Designing a minibinder against an HPt domain protein from Robertkochia

The binder covers a mostly helical surface of its target, an HPt domain-containing protein from Robertkochia. Leucines, a methionine and a tyrosine give this surface a hydrophobic stretch, flanked by polar residues that include several arginines.

The target sequence is: MNTTDKTQRVNILKLFEYCLNDRENLKELLELLNERVEEFLASARMYLKAKDRFSIARVSHRLRNSLLMIEARGLLDFLDVIEHECQQLDSIVFLEKLLEDFEAEYRLVQADIQQQMKRLYA

The starting binder, 91 residues long, is: MRRTVKVPDDDIQVDLLLAALRGYAKLLKVEEDGDTTIRYYETKSGVEFVVYVYVNDEGEAVIIVEGEDDPEVEDFFEALASFINDFVLNN

Predicted complex (target, then binder):
Amino acid sequence: MNTTDKTQRVNILKLFEYCLNDRENLKELLELLNERVEEFLASARMYLKAKDRFSIARVSHRLRNSLLMIEARGLLDFLDVIEHECQQLDSIVFLEKLLEDFEAEYRLVQADIQQQMKRLYA
Amino acid sequence: MRRTVKVPDDDIQVDLLLAALRGYAKLLKVEEDGDTTIRYYETKSGVEFVVYVYVNDEGEAVIIVEGEDDPEVEDFFEALASFINDFVLNN
Repeated sequence: MNTTDKTQRVNILKLFEYCLNDRENLKELLELLNERVEEFLASARMYLKAKDRFSIARVSHRLRNSLLMIEARGLLDFLDVIEHECQQLDSIVFLEKLLEDFEAEYRLVQADIQQQMKRLYA
Repeated sequence: MRRTVKVPDDDIQVDLLLAALRGYAKLLKVEEDGDTTIRYYETKSGVEFVVYVYVNDEGEAVIIVEGEDDPEVEDFFEALASFINDFVLNN
């Protein structure tokens, strides 16, 4: 929680180049990526209620490559911690907090993406 | 031509990876044949080619681009390989 830090949380420019600088194509791809993160959150919370730490680790690992596309280092760091905590006995309270913190960071990432997309239109 | 790239991780989200490349070729059709996904593409000049995707016995995602020798098909593969190198293998 750093309210004075305006550092970029992601980098979409290289992905934009792969989209051949097509802003609509990039927008659609980022929407697909958003759907992947929402699916992760829903699945991880379902597995958390079932106390299925192995499945939480599995879905966390699966999301990693999607987040690499936008270089979302803060979210990737949370996934690393979540995966390691899934190996700990009595880790359920920590996992609940980690998922909450992941979601909070993700909302900041969404705002950063929107700001970066606006610059592509300017 | 027939070019192959492997991604070490069976949890890779290949659909996102290939969606990033939609500017290079139009996706015509997707079929499933057992454990293999077959994607049919058409270049901007109308040249058709195929992309096979499956997970091998070692848990790697294998992506094969197959078609006639054509610069646009080669461009598709080179972009795919560069994308994987930049965003997946650079981890």

All structures and binding changes described here are a computational model's predictions, not observations.

At the start, a binder loop carrying D9, D11, I12 and Q13 lies against target R36, H61, R62, N65 and S66. The binder's first helix meets target L29, L32 and their neighbours, while its second helix covers target K14, L15, Y18 and M69. Each variant is compared with the parent sequence, meaning the best design so far, and every mutation is in the binder.

The first variant is Q13→D, in the loop, where the glutamine hydrogen-bonds to target R36 and S66 and rests against R36. Predicted binding is stronger. The aspartate gives up the hydrogen bond to S66 but forms a salt bridge with R36, and binder D11 gains one with target R58. A negative charge probably suits this arginine-rich area better than a neutral amide. Q13→D joins the parent sequence.

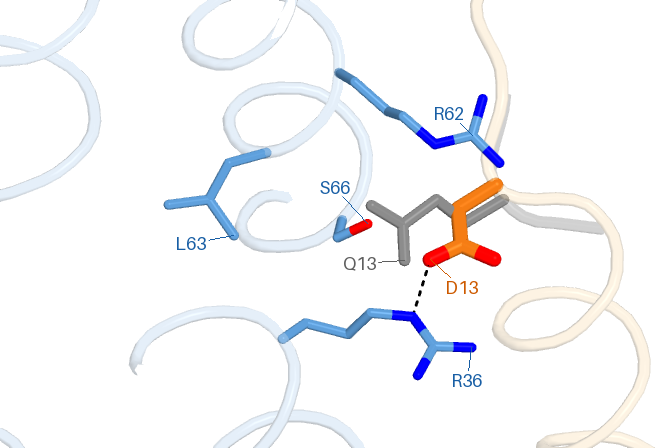
Q13→D near target R36, R62 and S66, with the old side chain in gray, the new one in orange and target residues in blue. Here and below, any dashes link polar atoms that lie close in one sampled model; the description keeps to bonds found in a majority of the models.

A19→M replaces an alanine in the first helix that only grazes target N25, L29 and L32. Predicted binding is about the same. The methionine packs against target E28, L29 and L32, and binder R22 adds a hydrogen bond to target N25. The extra contact may be offset by the cost of holding a flexible side chain still. The parent sequence keeps A19.

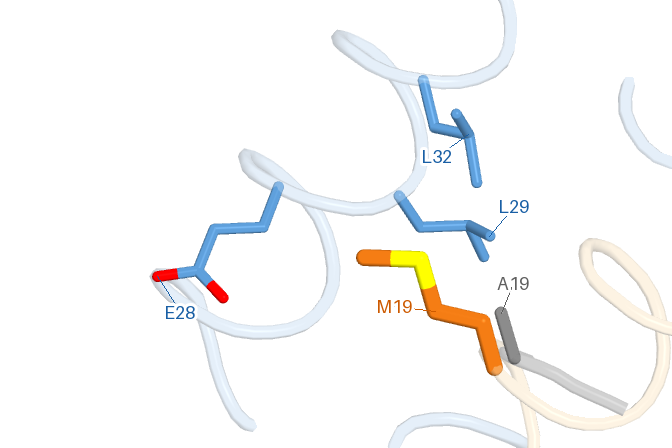
A19→M beside target E28, L29 and L32.

One position along, A20→M changes an alanine that sits against target L29. This variant is expected to be a weaker binder and is dropped. The methionine reaches target L15 and Y18 as well as L29, but binder F83 loses its packing on L15, and binder D9 its packing on target H61. The larger side chain probably crowds a space that alanine already fits.

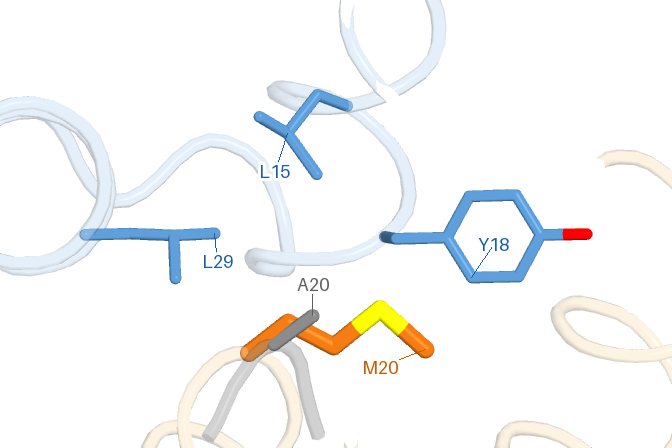
A20→M with target L15, Y18 and L29.

In the second helix, D86→N alters an aspartate that lies against target K14, forms a salt bridge with it and hydrogen-bonds to target Y18. Predicted binding is weaker, so D86 stays. The asparagine keeps the hydrogen bond but no longer engages K14. Binder S82 also loses its packing on Y18, and binder F83 its backbone hydrogen bond to it. The likely cost is a looser hold around K14 and Y18, with nothing gained in exchange.

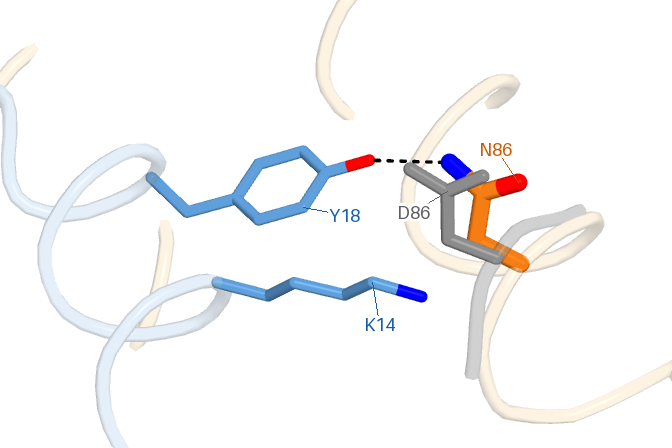
D86→N next to target K14 and Y18.

L17→Y changes a leucine in the first helix that has no lasting contact with the target. The variant is expected to be a stronger binder. The tyrosine packs on target M69, although binder D13 stops packing on target R36, and binder F83 on target L15. Aromatic rings pair well with methionine, and the longer side chain probably helps by reaching surface that leucine leaves unused. The parent sequence now carries Q13→D/L17→Y.

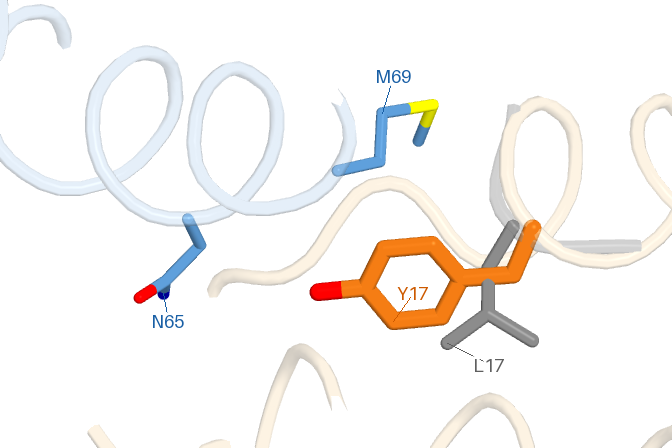
L17→Y with target N65 and M69.

With F83→M, the mutation falls on a phenylalanine in the second helix that packs on target Y18 and M69 and hydrogen-bonds to Y18 through its backbone. Predicted binding is stronger. The methionine keeps both interactions with Y18 and lets go of M69. Elsewhere, binder D11, D13 and L16 gain packing on target R58, R36 and L29, respectively. A more flexible side chain may let the binder settle more closely, though the contacts at position 83 alone do not explain the gain. The parent sequence becomes Q13→D/L17→Y/F83→M.

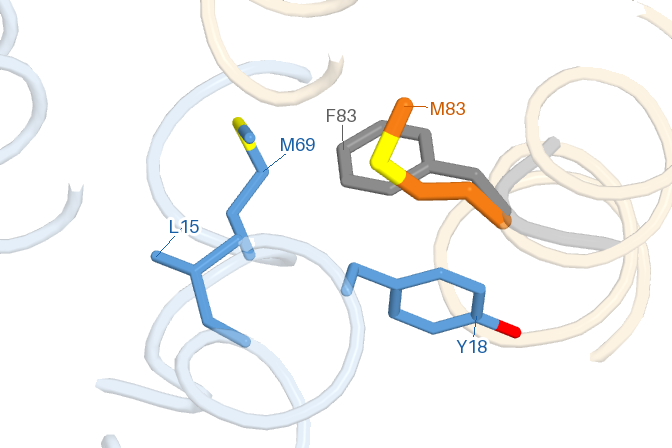
F83→M among target L15, Y18 and M69.

At the binder's C-terminus, N91→A shortens an asparagine that leans on target L68. Predicted binding is essentially unchanged. The alanine only brushes L68, which suggests that this contact at the end of the chain contributes little. N91 is retained.

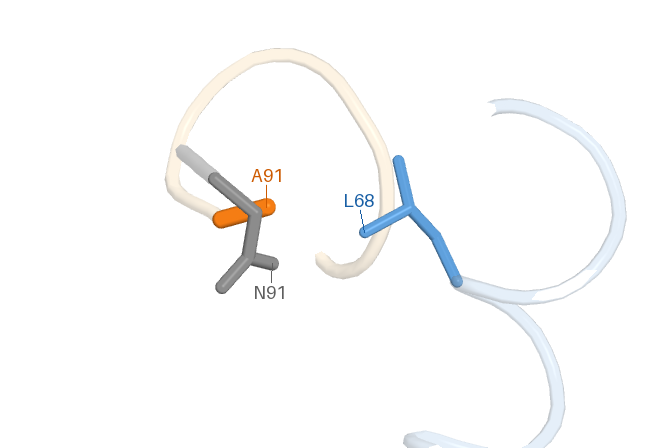
N91→A beside target L68.

K44→P places a proline in a binder loop where the lysine makes no steady contact with the target. The variant is expected to bind about as well as the parent sequence and is not adopted. The proline also stays clear of the target, and binder D11 loses its packing on target R58 at no evident cost. Proline restricts the backbone, but this loop appears to tolerate it.

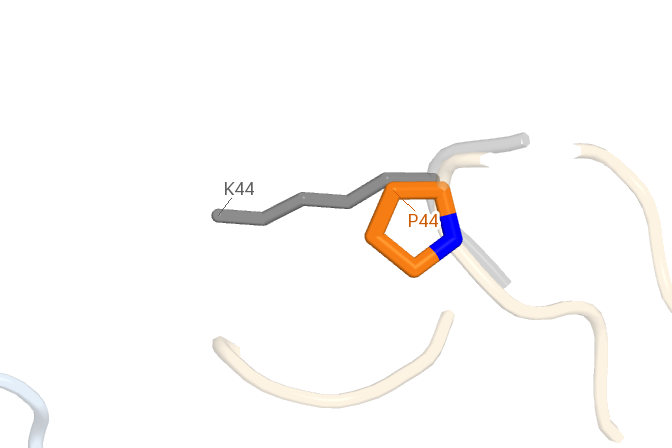
K44→P, with no target residue close enough to be drawn.

K6→I swaps out a lysine in the binder's first strand that likewise has no regular contact with the target. Predicted binding stays level, and K6 is kept. Isoleucine generally suits strands, but it makes no steady target contact either, which probably explains the lack of effect.

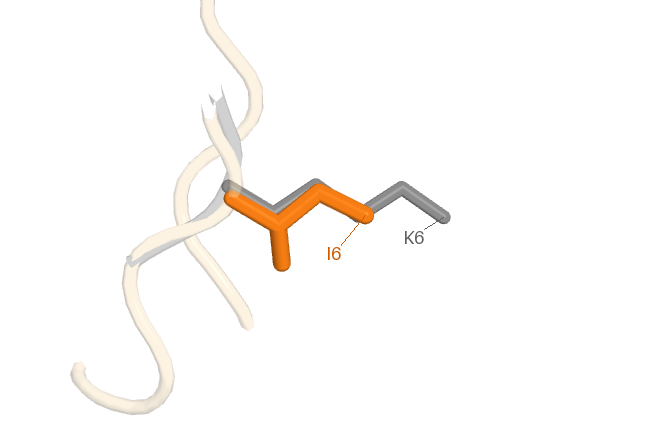
K6→I, with no target residue near enough to show.

F87→G removes a side chain from the second helix that packs against target K14, L15, Y18, L68 and M69. Predicted binding is much weaker, and the mutation is discarded. Glycine is left with only a glancing contact to L68. The ring's broad nonpolar cover is gone, which is the likely main cause, and glycine may also destabilize the helix.

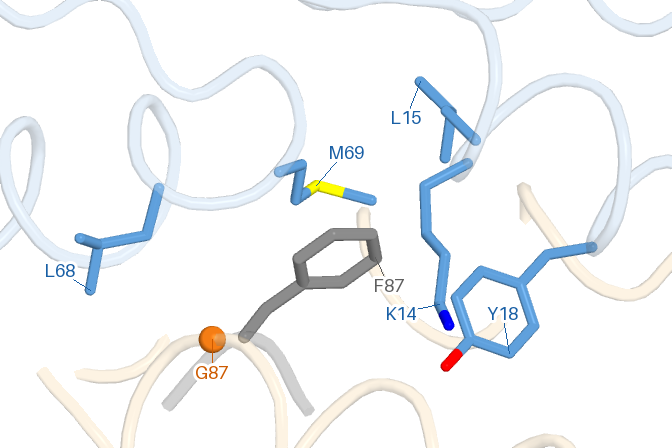
F87→G with target K14, L15, Y18, L68 and M69.

Back in the first helix, L21→E puts a charge in place of a leucine that lightly touches target Y18. This variant is expected to be a weaker binder, so L21 remains. The glutamate finds no steady partner on the target, and the binder's acidic loop rearranges its contacts. D10 gains a salt bridge to target R58 and D11 a hydrogen bond to target H61, while D9 loses its hydrogen bonds to target H61 and N65. The leucine may support the binder's own packing, but the local contacts do not settle the cause.

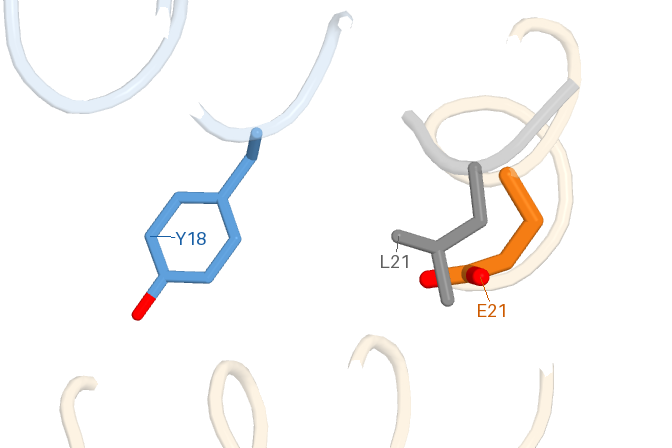
L21→E near target Y18.

F87→Q returns to the phenylalanine that spans target K14, L15, Y18, L68 and M69, this time with a polar side chain. The result is expected to be a far weaker binder and is set aside. Glutamine packs on L68 and M69 and hydrogen-bonds to the M69 backbone, but it loses K14, L15 and Y18. Binder D9 again loses its hydrogen bonds to target H61 and N65, while binder D10 pairs with target R58. The new polar interactions appear to be a poor substitute for the ring.

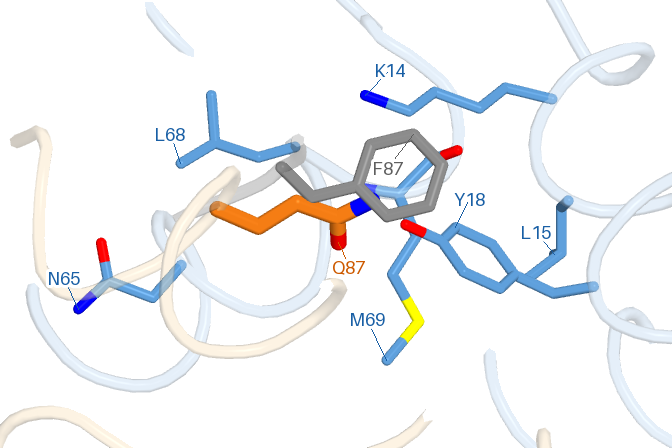
F87→Q with target K14, L15, Y18, N65, L68 and M69.

F87→S puts a small hydroxyl-bearing side chain in place of the same widely packed ring. Predicted binding is weaker, and the parent sequence keeps F87. Serine packs only on target L68, and binder L16 loses contact with target L29 and L33. The contacts do not explain why the drop is smaller than with glycine or glutamine, but all these replacements suggest that the site needs a large hydrophobic group.

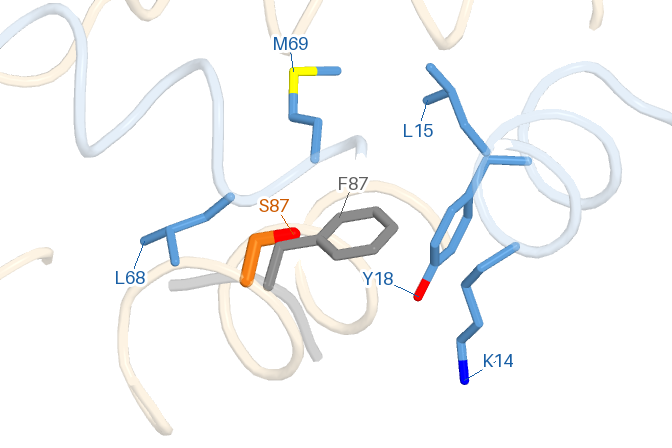
F87→S with target K14, L15, Y18, L68 and M69.

A79→R introduces a long, positive side chain in the second helix, where the alanine just skims target Y18. The variant is expected to be a weaker binder and is not kept. The arginine makes no better contact with Y18. Meanwhile, binder I12 loses a backbone hydrogen bond to target R62, and binder D13 its packing on target R36. The added bulk may shift how the binder sits, though nothing at position 79 shows this directly.

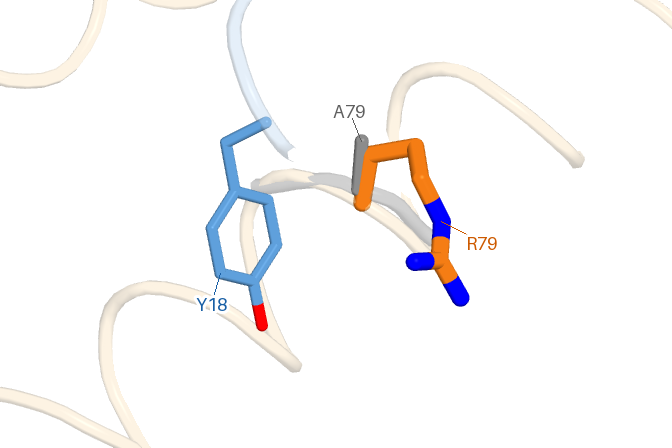
A79→R beside target Y18.

V88→M lengthens a valine in the second helix that makes only marginal contact with target L68. Predicted binding is comparable to that of the parent sequence, which keeps V88. The methionine reaches target N65, while binder D11 stops packing on target R58. Laying a nonpolar chain against a polar asparagine probably offers little.

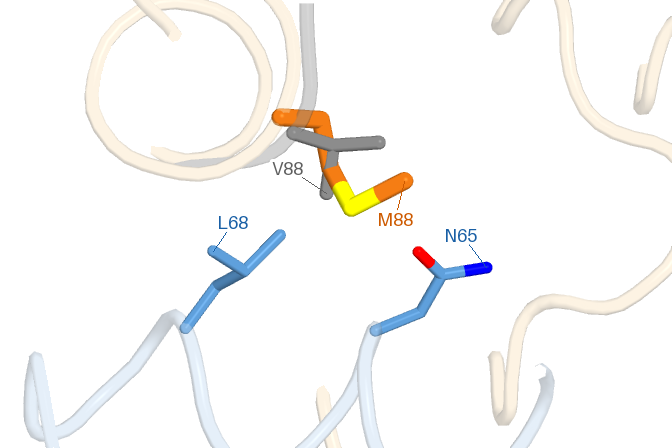
V88→M with target N65 and L68.

S82→A takes the hydroxyl from a serine in the second helix that packs on target Y18 and hydrogen-bonds to it through both side chain and backbone. There is no clear change in predicted binding, and S82 stays. Alanine preserves the packing and the backbone hydrogen bond, while binder D11 again loses its packing on target R58. The hydroxyl's hydrogen bond therefore seems dispensable.

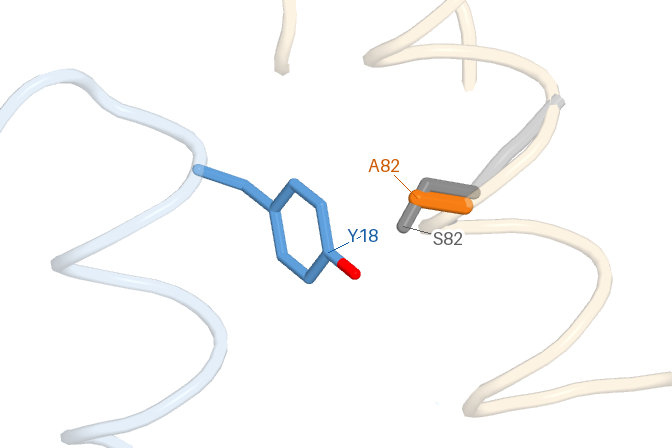
S82→A against target Y18.

D86→L revisits the aspartate in the second helix, which in the current parent sequence hydrogen-bonds to target Y18 but no longer forms a salt bridge with target K14. The variant is expected to bind about equally well and is not carried forward. Leucine trades the hydrogen bond for packing on K14 and Y18, while binder D13 and L16 lose packing on target R36 and L29, respectively. Nonpolar contact may compensate here in a way that asparagine does not, although the two mutations are made in different parent sequences.

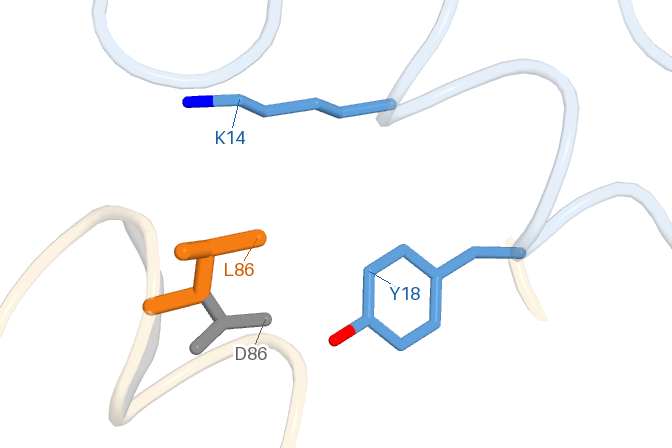
D86→L next to target K14 and Y18.

The best design overall is Q13→D/L17→Y/F83→M. Its predicted binding is much stronger than that of the starting binder, and its interface is modelled with confidence.

Its sequence is: MRRTVKVPDDDIDVDLYLAALRGYAKLLKVEEDGDTTIRYYETKSGVEFVVYVYVNDEGEAVIIVEGEDDPEVEDFFEALASMINDFVLNN

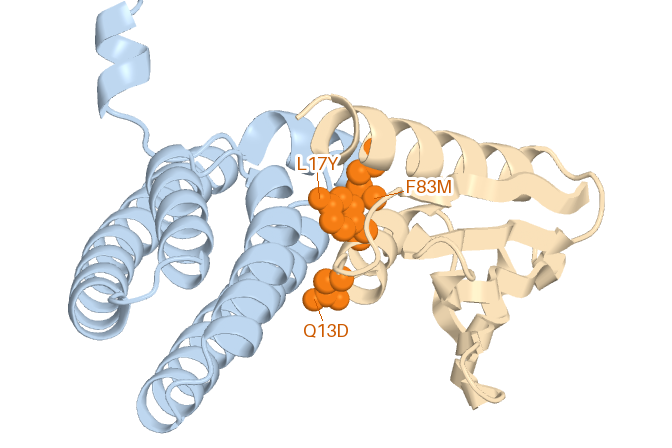
The whole final complex, with the target in pale blue, the binder in pale orange and the side chains that differ from the start as orange spheres.

For this target, the predictions favor a well-fitted hydrophobic centre with an acidic loop beside it. Binder position 87 calls for a large hydrophobic side chain such as phenylalanine, covering target K14, L15, Y18, L68 and M69. Tyrosine is preferred to leucine at binder position 17, where it packs on target M69 and hydrogen-bonds to the backbone of target N65. Methionine is preferred to phenylalanine at binder position 83, against target Y18. Binder L16, which is never varied, packs on target L29, L32, L33, S66 and M69, and nearby position 20 does better with a small side chain.

In the loop, the predictions favor aspartate at binder position 13. In the final model it forms salt bridges with target R36 and R62, while binder D11 pairs with target R58 and binder D9 hydrogen-bonds to target H61 and N65. Binder position 86 accepts either aspartate or leucine next to target Y18, and the mutations tried at positions 6, 19, 44, 82, 88 and 91 make little difference. The changes to avoid, because they weaken predicted binding, are small or polar replacements for binder F87, methionine at 20, glutamate at 21, arginine at 79 and asparagine at 86.